Target, the YfcL protein of Catenovulum agarivorans (possibly a single domain of it): MADAQAYLDKIESKLDQLNETCSDDMLFVIGYLRGHIMLSAGYLEMDGQFEIEAINQATEASLNKAIEAGELEEQDQKYVWDLWAELTQL

Starting binder, a nanobody of 122 residues: QVQLVESGGGVVQAGGSLRLSCAASGSILSAPIEAWYRQAPGNVRRLVAAIDTKTGKTNYEDSVRGRFTISRDNAENTVSLQMNSLKPEDTAIYYCNVIFDLKGKFGFRSSWGQGTQVTVSS

This is the structural model for those sequences.
């Protein structure tokens, strides 16, 4: 519980920081990824399974499903996965 | 972006009640998860209550279950937290959190209010 919330707080702080200095293309990427992270974390909190590993797995599953559905062009897919890799190592 | 404005905080005696409200501004297409968090001094921000706006399913932190009720008014696009039987340990800054989809933009976003102080005196 406490560790997962601290993890999300670090992620959100990093995204807020990037949001202040990024290009317009990255504004979309940041918002897109933030939504997937927070939606996944929100549903895990609703189900009482609020842990870092679960959040990461749910986020990746959510992103994969959205990409399979054709929501992102290949360039944005790369940006999203690169940003996600950075966030998970905070 | 979307701005969230909390209201209803204040100072109350132990055993008392407060009702927090959160109003969203901006063009929101959908908001599947709405929540209240709180942050006591020296602690991380923690979930207090959440609501799934499609199904009405709710979840509560164990320490507030039975005392706090989260609700949504779909007509007004507001989420509220009714806090009863307040205790000094409920003292914190309370934040509204909304995960939402913006009109004309792709993907979900998360936004936080600036917080409202709740102080419960013994």
């Amino acid at each position: 519980m406490a560790d997962a919330q601290a993890y999300l707080d670090k992620i959100e702080s990093k995204l807020d920081q990037l949001n202040e200095t990024c290009s317009d293309d990255m504004l979309f990427v940041i918002g897109y990824l933030r939504g997937h992270i927070m939606l996944s974390a929100g549903y895990l909190e609703m189900d009482g399974q609020f842990e870092i590993e679960a959040i990461n797995q749910a986020t990746e599953a959510s992103l994969n499903k959205a990409i399979e559905a054709g929501e992102l062009e290949e360039q944005d897919q790369k940006y999203v996965w690169d940003l996600w890799a950075e966030l998970t190592q905070l | 972006q979307v701005q969230l404005v909390e209201s209803g905080g204040g100072v109350v005696q132990a055993g008392g009640s407060l009702r927090l409200s959160c109003a969203a501004s901006g063009s929101i297409l959908s908001a599947p998860i709405e929540a209240w968090y709180r942050q006591a001094p020296g602690n991380v921000r923690r979930l207090v209550a959440a609501i799934d706006t499609k199904t009405g399913k709710t979840n509560y932190e164990d320490s507030v279950r039975g005392r706090f009720t989260i609700s949504r008014d779909n007509a007004e696009n507001t989420v509220s937290l009714q806090m009863n039987s307040l205790k000094p340990e409920d003292t914190a800054i309370y934040y509204c959190n909304v995960i939402f989809d913006l009109k004309g933009k792709f993907g979900f976003r998360s936004s936080w209010g600036q917080g409202t102080q709740v102080t419960v005196s013994s």

The site is a mostly helical surface, with nonpolar side chains and glycines set among charged residues. Every structure and outcome here is a model's prediction, and none comes from an experiment. Numbering runs sequentially along each chain rather than by an antibody scheme, and residues are the binder's unless marked as the target's. Each design is compared with the baseline, the best so far. The first baseline is the starting nanobody, which has no reliable pose on the target.

## Design 1: position 50

The edit is leucine in place of Ala50 in CDR2, whose contacts are unknown. What it does, basically, is reduce predicted binding. The larger side chain yields no reliable pose either, so there are no contacts to explain the loss.

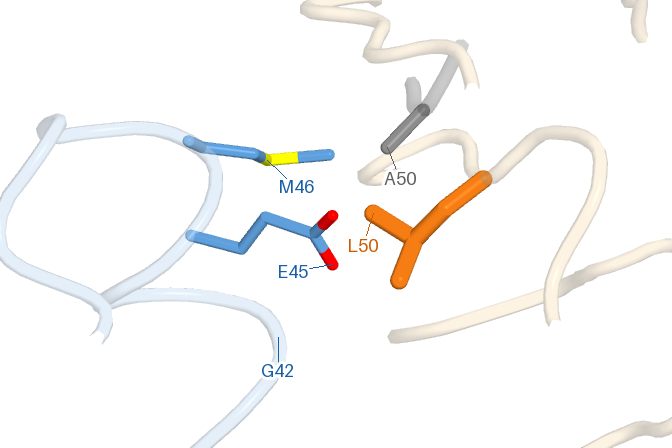
Leucine in place of Ala50 near the target's Gly42, Glu45 and Met46, with the old side chain gray, the new one orange and target residues blue. Each close-up shows one of several predicted models, with close polar atoms joined by dashes; a bond that most other predictions lack is treated as absent in the text.

## Design 2: position 57

This design has arginine in place of Lys57, another CDR2 residue with no established partner. In silico, it looks like a wash, and lysine stays. Arg57 lies against the target's Met46 and forms a salt bridge with its Asp47. Both side chains are long and positive, which may explain the tie.

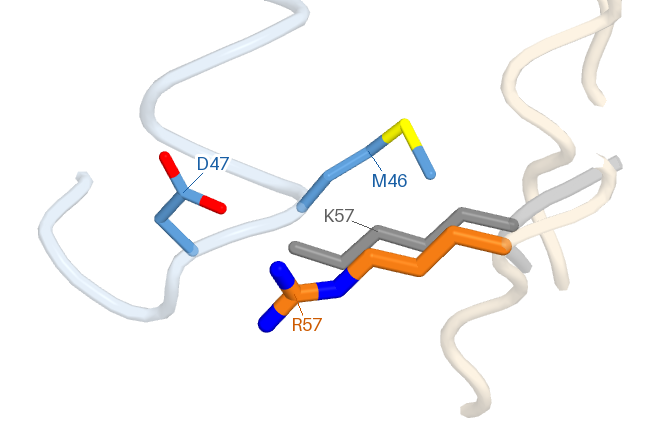
Arginine in place of Lys57, with the target's Met46 and Asp47.

## Design 3: positions 50 and 107

The edits are serine in place of Ala50 and, in CDR3, alanine in place of Gly107, neither with known contacts. Together they reduce predicted affinity. The pose remains uncertain, and the effects of the added hydroxyl and the less flexible backbone cannot be separated.

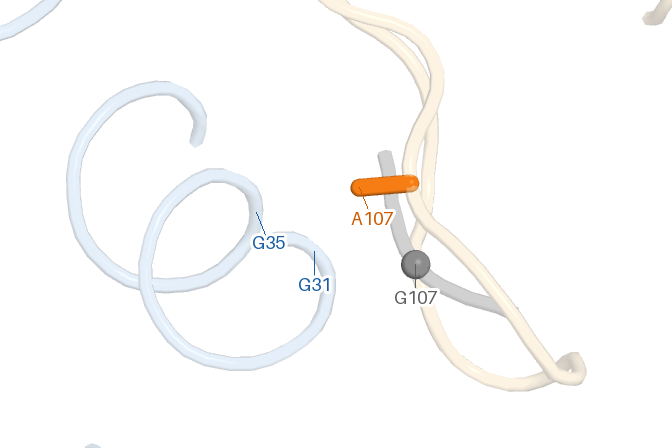
Alanine in place of Gly107 near the target's Gly31 and Gly35, with the old binder laid onto the new pose.

## Design 4: positions 59, 107 and 109

Here there is glutamine in place of Asn59, with asparagine in place of both Gly107 and Arg109. The old residues have no defined contacts. Following these edits, the binder is expected to bind more weakly, and it still finds no settled pose. Both designs that replace Gly107 lose ground, hinting that the loop needs its flexibility, though neither changes it alone.

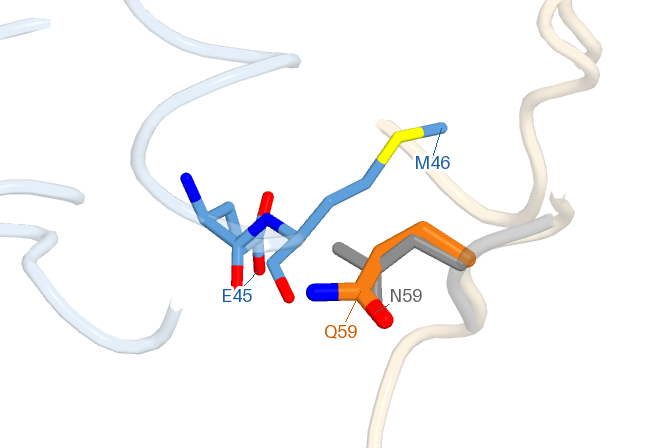
Glutamine in place of Asn59 near the target's Glu45 and Met46, with the old binder overlaid on the new pose.

## Design 5: positions 52 and 99

This design has phenylalanine in place of Asp52 in CDR2 and valine in place of Ile99 in CDR3, both without known partners. The net effect is to reduce modelled binding. With no trustworthy pose, it is unclear whether the added ring or the shorter side chain is responsible.

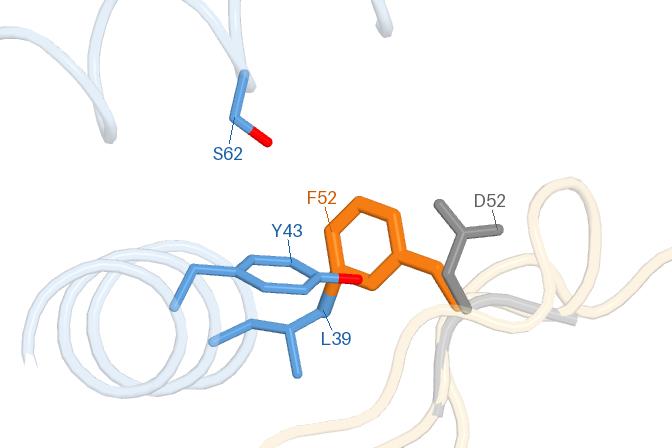
Phenylalanine in place of Asp52 near the target's Leu39, Tyr43 and Ser62, with the old binder overlaid on the new pose.

## Design 6: positions 108 and 109

The edits are aspartate in place of Phe108 and leucine in place of Arg109, CDR3 neighbours whose contacts are undefined. Checked computationally, the pair looks like a downgrade. The loop loses an aromatic ring and becomes more negative, which may suit an acidic target poorly, but no dependable pose supports that explanation.

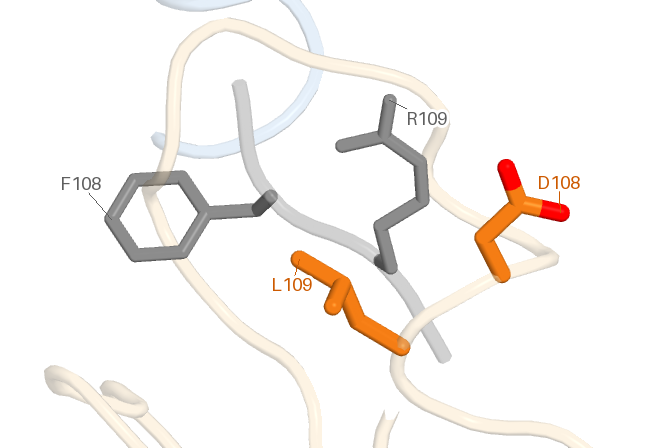
Aspartate in place of Phe108 and leucine in place of Arg109, with the old binder laid onto the new pose and no target residue close enough to draw.

## Design 7: positions 106, 108 and 110

CDR3 takes proline in place of Phe106 and tyrosine in place of both Phe108 and Ser110. None has an established contact. These substitutions lower predicted affinity, and the baseline stands. The pose is again unresolved, leaving the cause open.

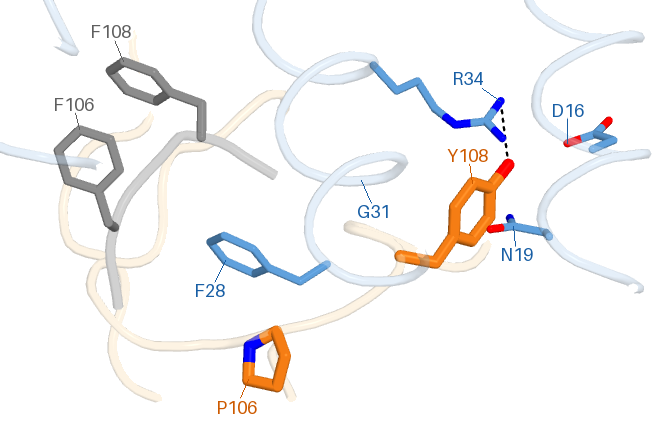
Proline in place of Phe106 and tyrosine in place of Phe108 near the target's Phe28, Gly31 and Arg34, with the old binder overlaid on the new pose.

## Design 8: position 31

The edit is isoleucine in place of Ala31 in CDR1, which has no known partner. With it, the binder is predicted to bind more strongly, and this becomes the baseline. The complex now has a defined pose, yet Ile31 makes no lasting contact with the target. Its branched side chain may help indirectly by shaping CDR1.

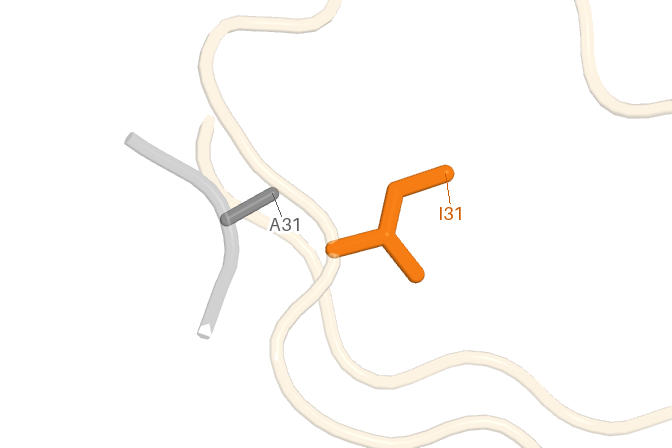
Isoleucine in place of Ala31, with no target residue close enough to draw.

## Design 9: positions 33 and 109

This design has leucine in place of Ile33 and phenylalanine in place of Arg109. Ile33 rests on the target's Gly42, Tyr43 and Met46, while Arg109 presses against the target's Arg34, a like charge. The edits basically leave predicted binding as it was and are not kept.

Leu33 trades the target's Met46 for its Leu39, and Phe109 has no consistent contact. Elsewhere, Arg46 gains a salt bridge to the target's Asp3, and Asn59 a hydrogen bond to the backbone of the target's Met46. Gains and losses may simply cancel.

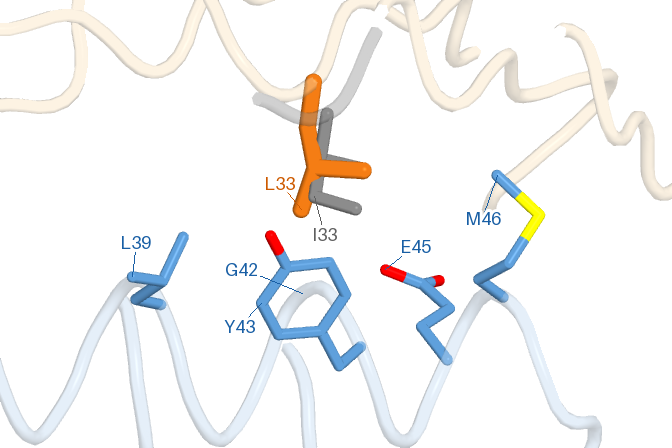
Leucine in place of Ile33, with the target's Leu39, Gly42, Tyr43 and Met46.

## Design 10: positions 33 and 108

The edits are valine in place of Ile33 and methionine in place of Phe108. Ile33 touches the target's Gly42, Tyr43 and Met46. Phe108 covers the target's Gly35 and Leu39, with a backbone-to-backbone hydrogen bond to that glycine. In silico, this is a major downgrade, and the reliable pose is lost. Helical glycines leave shallow hollows, which a short valine or flexible methionine may fill poorly, though either edit could dominate.

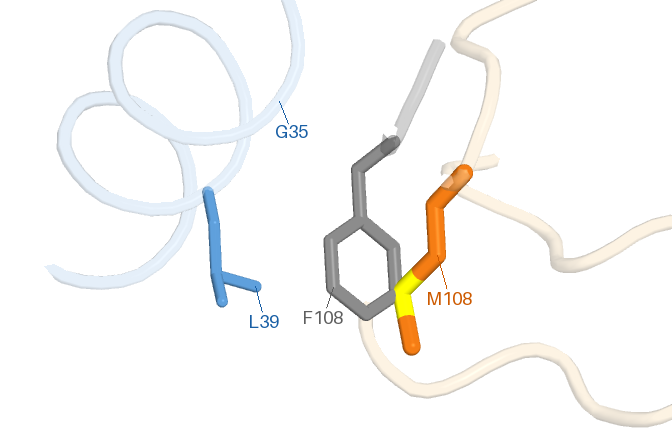
Methionine in place of Phe108 near the target's Gly35 and Leu39, with the variant laid onto the earlier pose.

## Design 11: positions 33 and 106

Here there is tyrosine in place of Ile33, which sits on the target's Gly42, Tyr43 and Met46, and proline in place of Phe106, which meets the target's Phe28. The substitutions greatly enhance predicted affinity, and both enter the baseline.

Tyr33 keeps the old contacts and adds the target's Leu39. Pro106 retains the target's Phe28 and reaches its Glu71. Asp52 now touches the target's Tyr43, Arg109 touches its Gly31, and Arg46 pairs with its Asp3, while Tyr37 loses a hydrogen bond to its Glu45. A broad ring plausibly covers the patch around the glycine better, and proline may stiffen CDR3, but their shares are unknown.

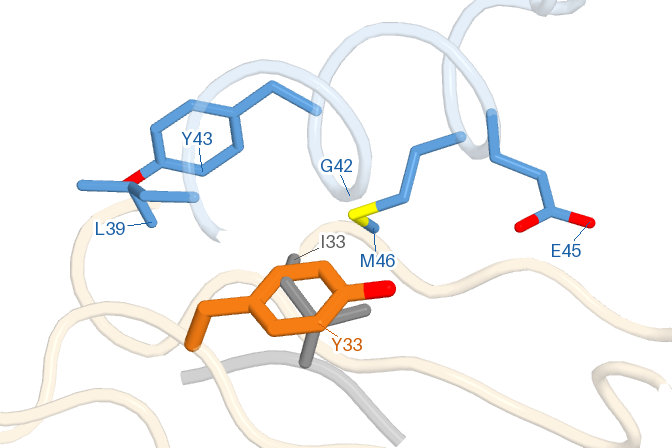
Tyrosine in place of Ile33, with the target's Leu39, Gly42, Tyr43 and Met46.

## Design 12: position 32

The edit is alanine in place of Pro32, which leans on the target's Leu39. Following it, the binder is expected to bind more strongly, and alanine is carried forward. Ala32 keeps that contact, and Arg109 gains one with the target's Tyr32. Removing proline's constraint may let CDR1 and the whole binder seat better.

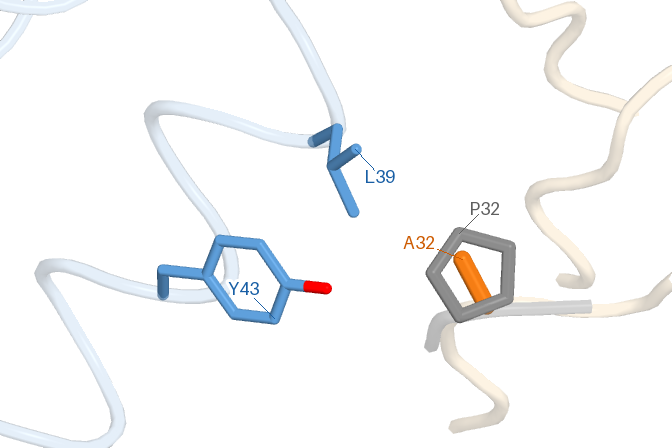
Alanine in place of Pro32, with the target's Leu39 and Tyr43.

## Design 13: positions 103 and 105

CDR3 takes proline in place of Lys103 and arginine in place of Lys105. Neither lysine steadily touches the target. The effect is a sharp cut in modelled binding. The new residues make no steady contact either, and Arg109 loses the target's Tyr32. Proline, the more disruptive edit, may distort the loop, but it is not tested alone.

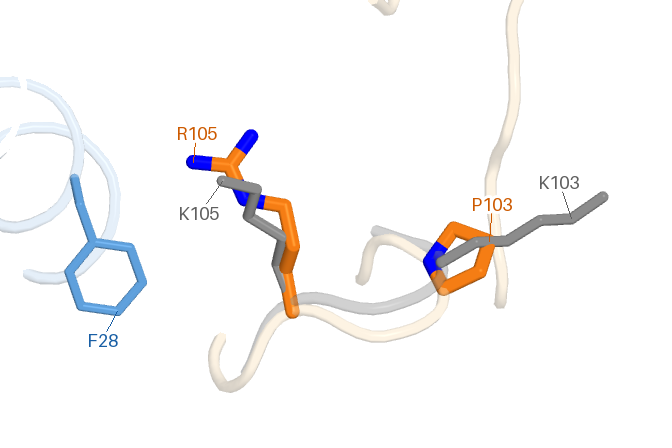
Proline in place of Lys103 and arginine in place of Lys105, with the target's Phe28.

## Design 14: positions 53 and 58

The edits, both in CDR2, are alanine in place of Thr53, which has no regular target contact, and valine in place of Thr58, which grazes the target's Met46. Computationally, this looks like a large downgrade. Contacts at these positions are unchanged, but Tyr33 loses the target's Tyr43. The threonine hydroxyls may support the loop structure beside it.

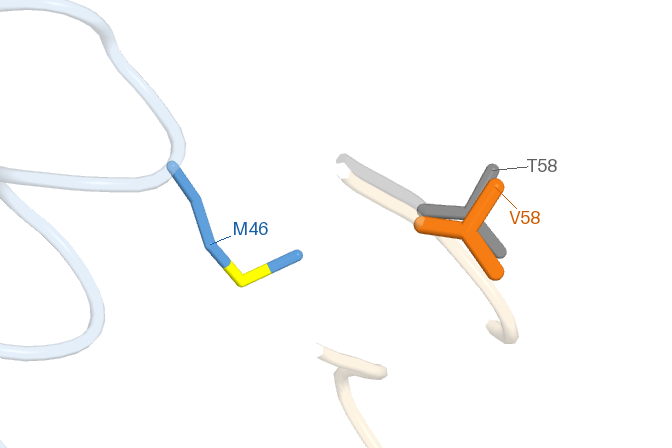
Valine in place of Thr58, with the target's Met46.

## Design 15: positions 29 and 58

This design has serine in place of Leu29, a CDR1 residue with no stable target contact, and valine in place of Thr58, at the edge of the target's Met46. The substitutions greatly reduce predicted affinity, and the pose becomes unreliable. Val58 is shared with the previous design and so is suspect, although losing Leu29 could also loosen CDR1.

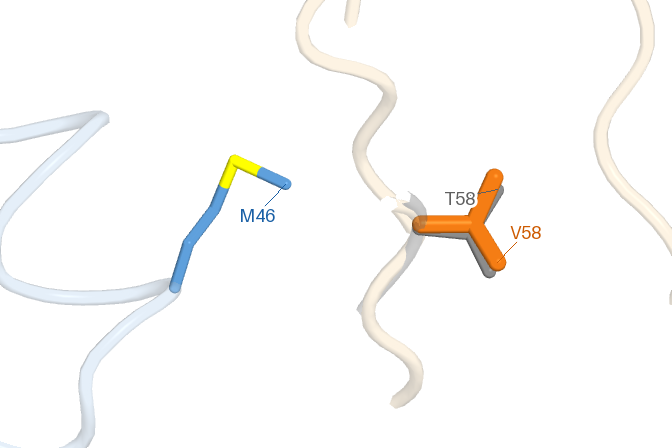
Valine in place of Thr58 near the target's Met46, with the variant overlaid on the earlier pose.

## Design 16: positions 52, 109 and 110

The edits are tryptophan in place of Asp52, leucine in place of Arg109 and glutamine in place of Ser110. On the target, Asp52 touches Met46, Arg109 touches Gly31 and Tyr32, and Ser110 touches Arg34 and Met38. Afterwards, the binder is predicted to bind far more weakly, with no credible pose. Extra bulk at 52 or 110 may crowd the interface, or leucine may lack arginine's reach.

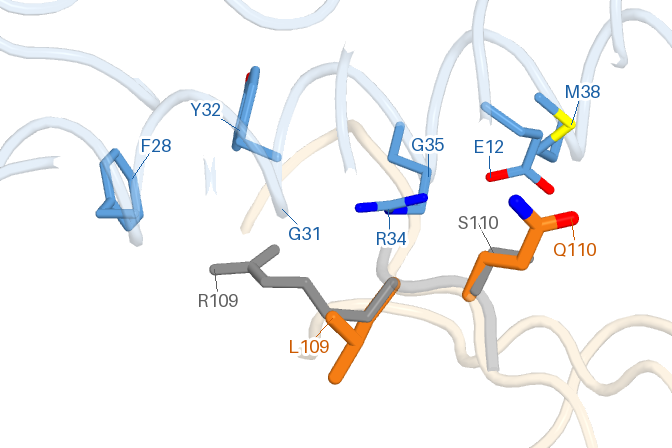
Leucine in place of Arg109 and glutamine in place of Ser110 near the target's Gly31, Tyr32, Arg34 and Met38, with the variant overlaid on the earlier pose.

## Design 17: positions 54, 101 and 105

Here there is glutamate in place of Lys54, with arginine in place of both Asp101 and Lys105. None of the old residues holds a target contact. Together the edits boost predicted binding, and all join the baseline.

Arg101 forms a salt bridge with the target's Glu71, Arg105 lies against its Phe28, and Phe108 gains its His36. Glu54 has no steady partner. Reversing the charge near the target's glutamate and laying arginine against a ring are both plausible gains, though neither is isolated. Arg105 is evidently tolerated here, which points further to Pro103 in design 13.

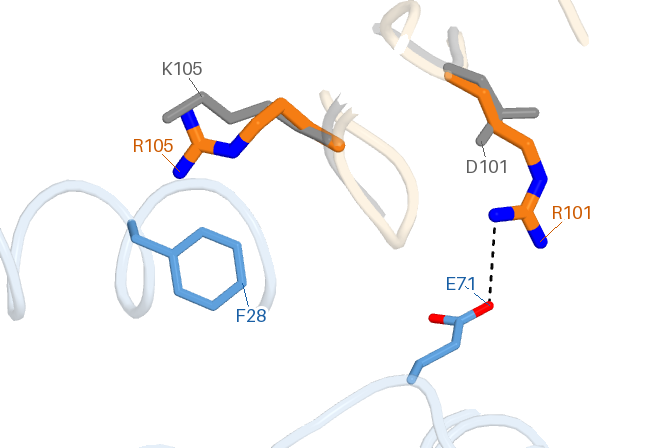
Arginine in place of Asp101 and Lys105, with the target's Phe28 and Glu71.

## Design 18: position 105

The edit is tryptophan in place of Arg105, which rests on the target's Phe28. In silico, it makes little difference, and arginine stays. Trp105 meets the same ring, suggesting that a broad, flat side chain serves here with or without charge.

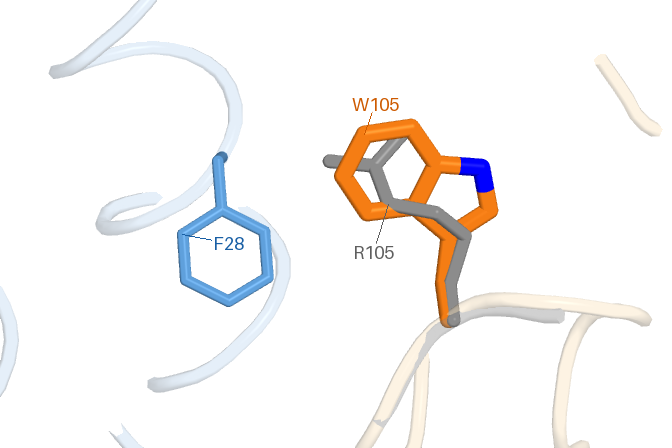
Tryptophan in place of Arg105, with the target's Phe28.

## Design 19: position 33

The edit is valine in place of Tyr33, which spans the target's Leu39, Gly42, Tyr43 and Met46. This substitution greatly reduces predicted affinity and is dropped. Val33 keeps only the target's Tyr43, and Ala32 loses the target's Leu39. A new contact between Ala50 and the target's Met46 does not compensate. This lone edit shows that the position matters, probably because valine is too small to cover the patch.

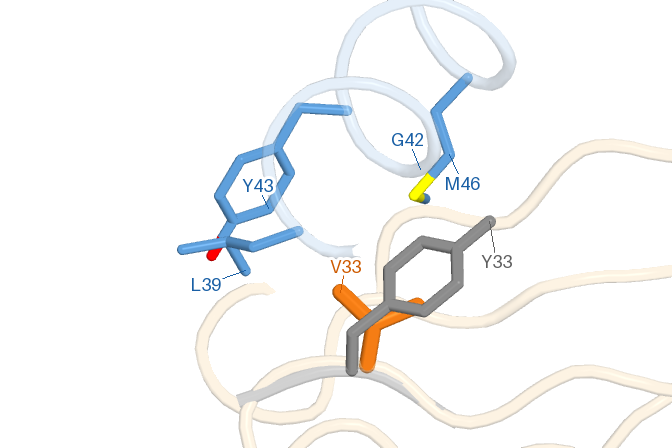
Valine in place of Tyr33, with the target's Leu39, Gly42, Tyr43 and Met46.

## The overall best

Design 17 carries Ile31, Ala32, Tyr33, Glu54, Arg101, Arg105 and Pro106. It has a confidently modelled interface and is predicted to bind far better than the starting nanobody.

Final sequence: QVQLVESGGGVVQAGGSLRLSCAASGSILSIAYEAWYRQAPGNVRRLVAAIDTETGKTNYEDSVRGRFTISRDNAENTVSLQMNSLKPEDTAIYYCNVIFRLKGRPGFRSSWGQGTQVTVSS

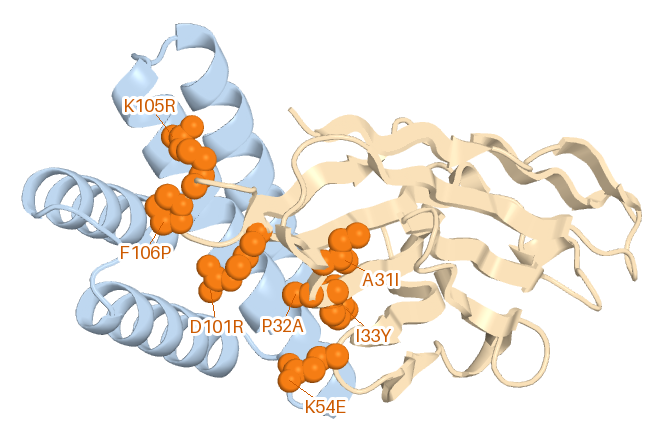
The final complex, with the target pale blue, the binder pale orange and side chains that differ from the start as orange spheres.

## What this target wants

The predictions favor broad side chains over the target's helical glycines: Tyr33 across its Leu39, Gly42, Tyr43 and Met46, and Phe108 on its Gly35, His36 and Leu39. The evidence is most direct for Tyr33. Beside it, alanine is preferred to proline at 32, and isoleucine to alanine at 31 despite making no steady contact.

The rest of CDR3 extends the interface. Ile99 lies on the target's Met38 and Leu39, Arg109 on its Gly31 and Tyr32, and the small Ser110 on its Arg34 and Met38. The target's Phe28 takes Pro106 and either arginine or tryptophan at 105, while its Glu71 takes a positive charge at 101 and a hydrogen bond from the Gly107 backbone.

In CDR2, Asp52, Lys57 and Asn59 surround the target's Met46, with the long, positive side chain at 57 also pairing with its Asp47. From the framework, Val44 touches the target's Gln5, Leu47 touches its Glu45, and Trp112 hydrogen-bonds to its Glu12.

The predictions most clearly disfavor shrinking position 33 to valine. On the weaker evidence of combined edits, they also argue against replacing Gly107 or Phe108, adding bulk at 52 or 110, putting proline at 103, and disturbing likely loop supports such as Leu29, Thr53 and Thr58.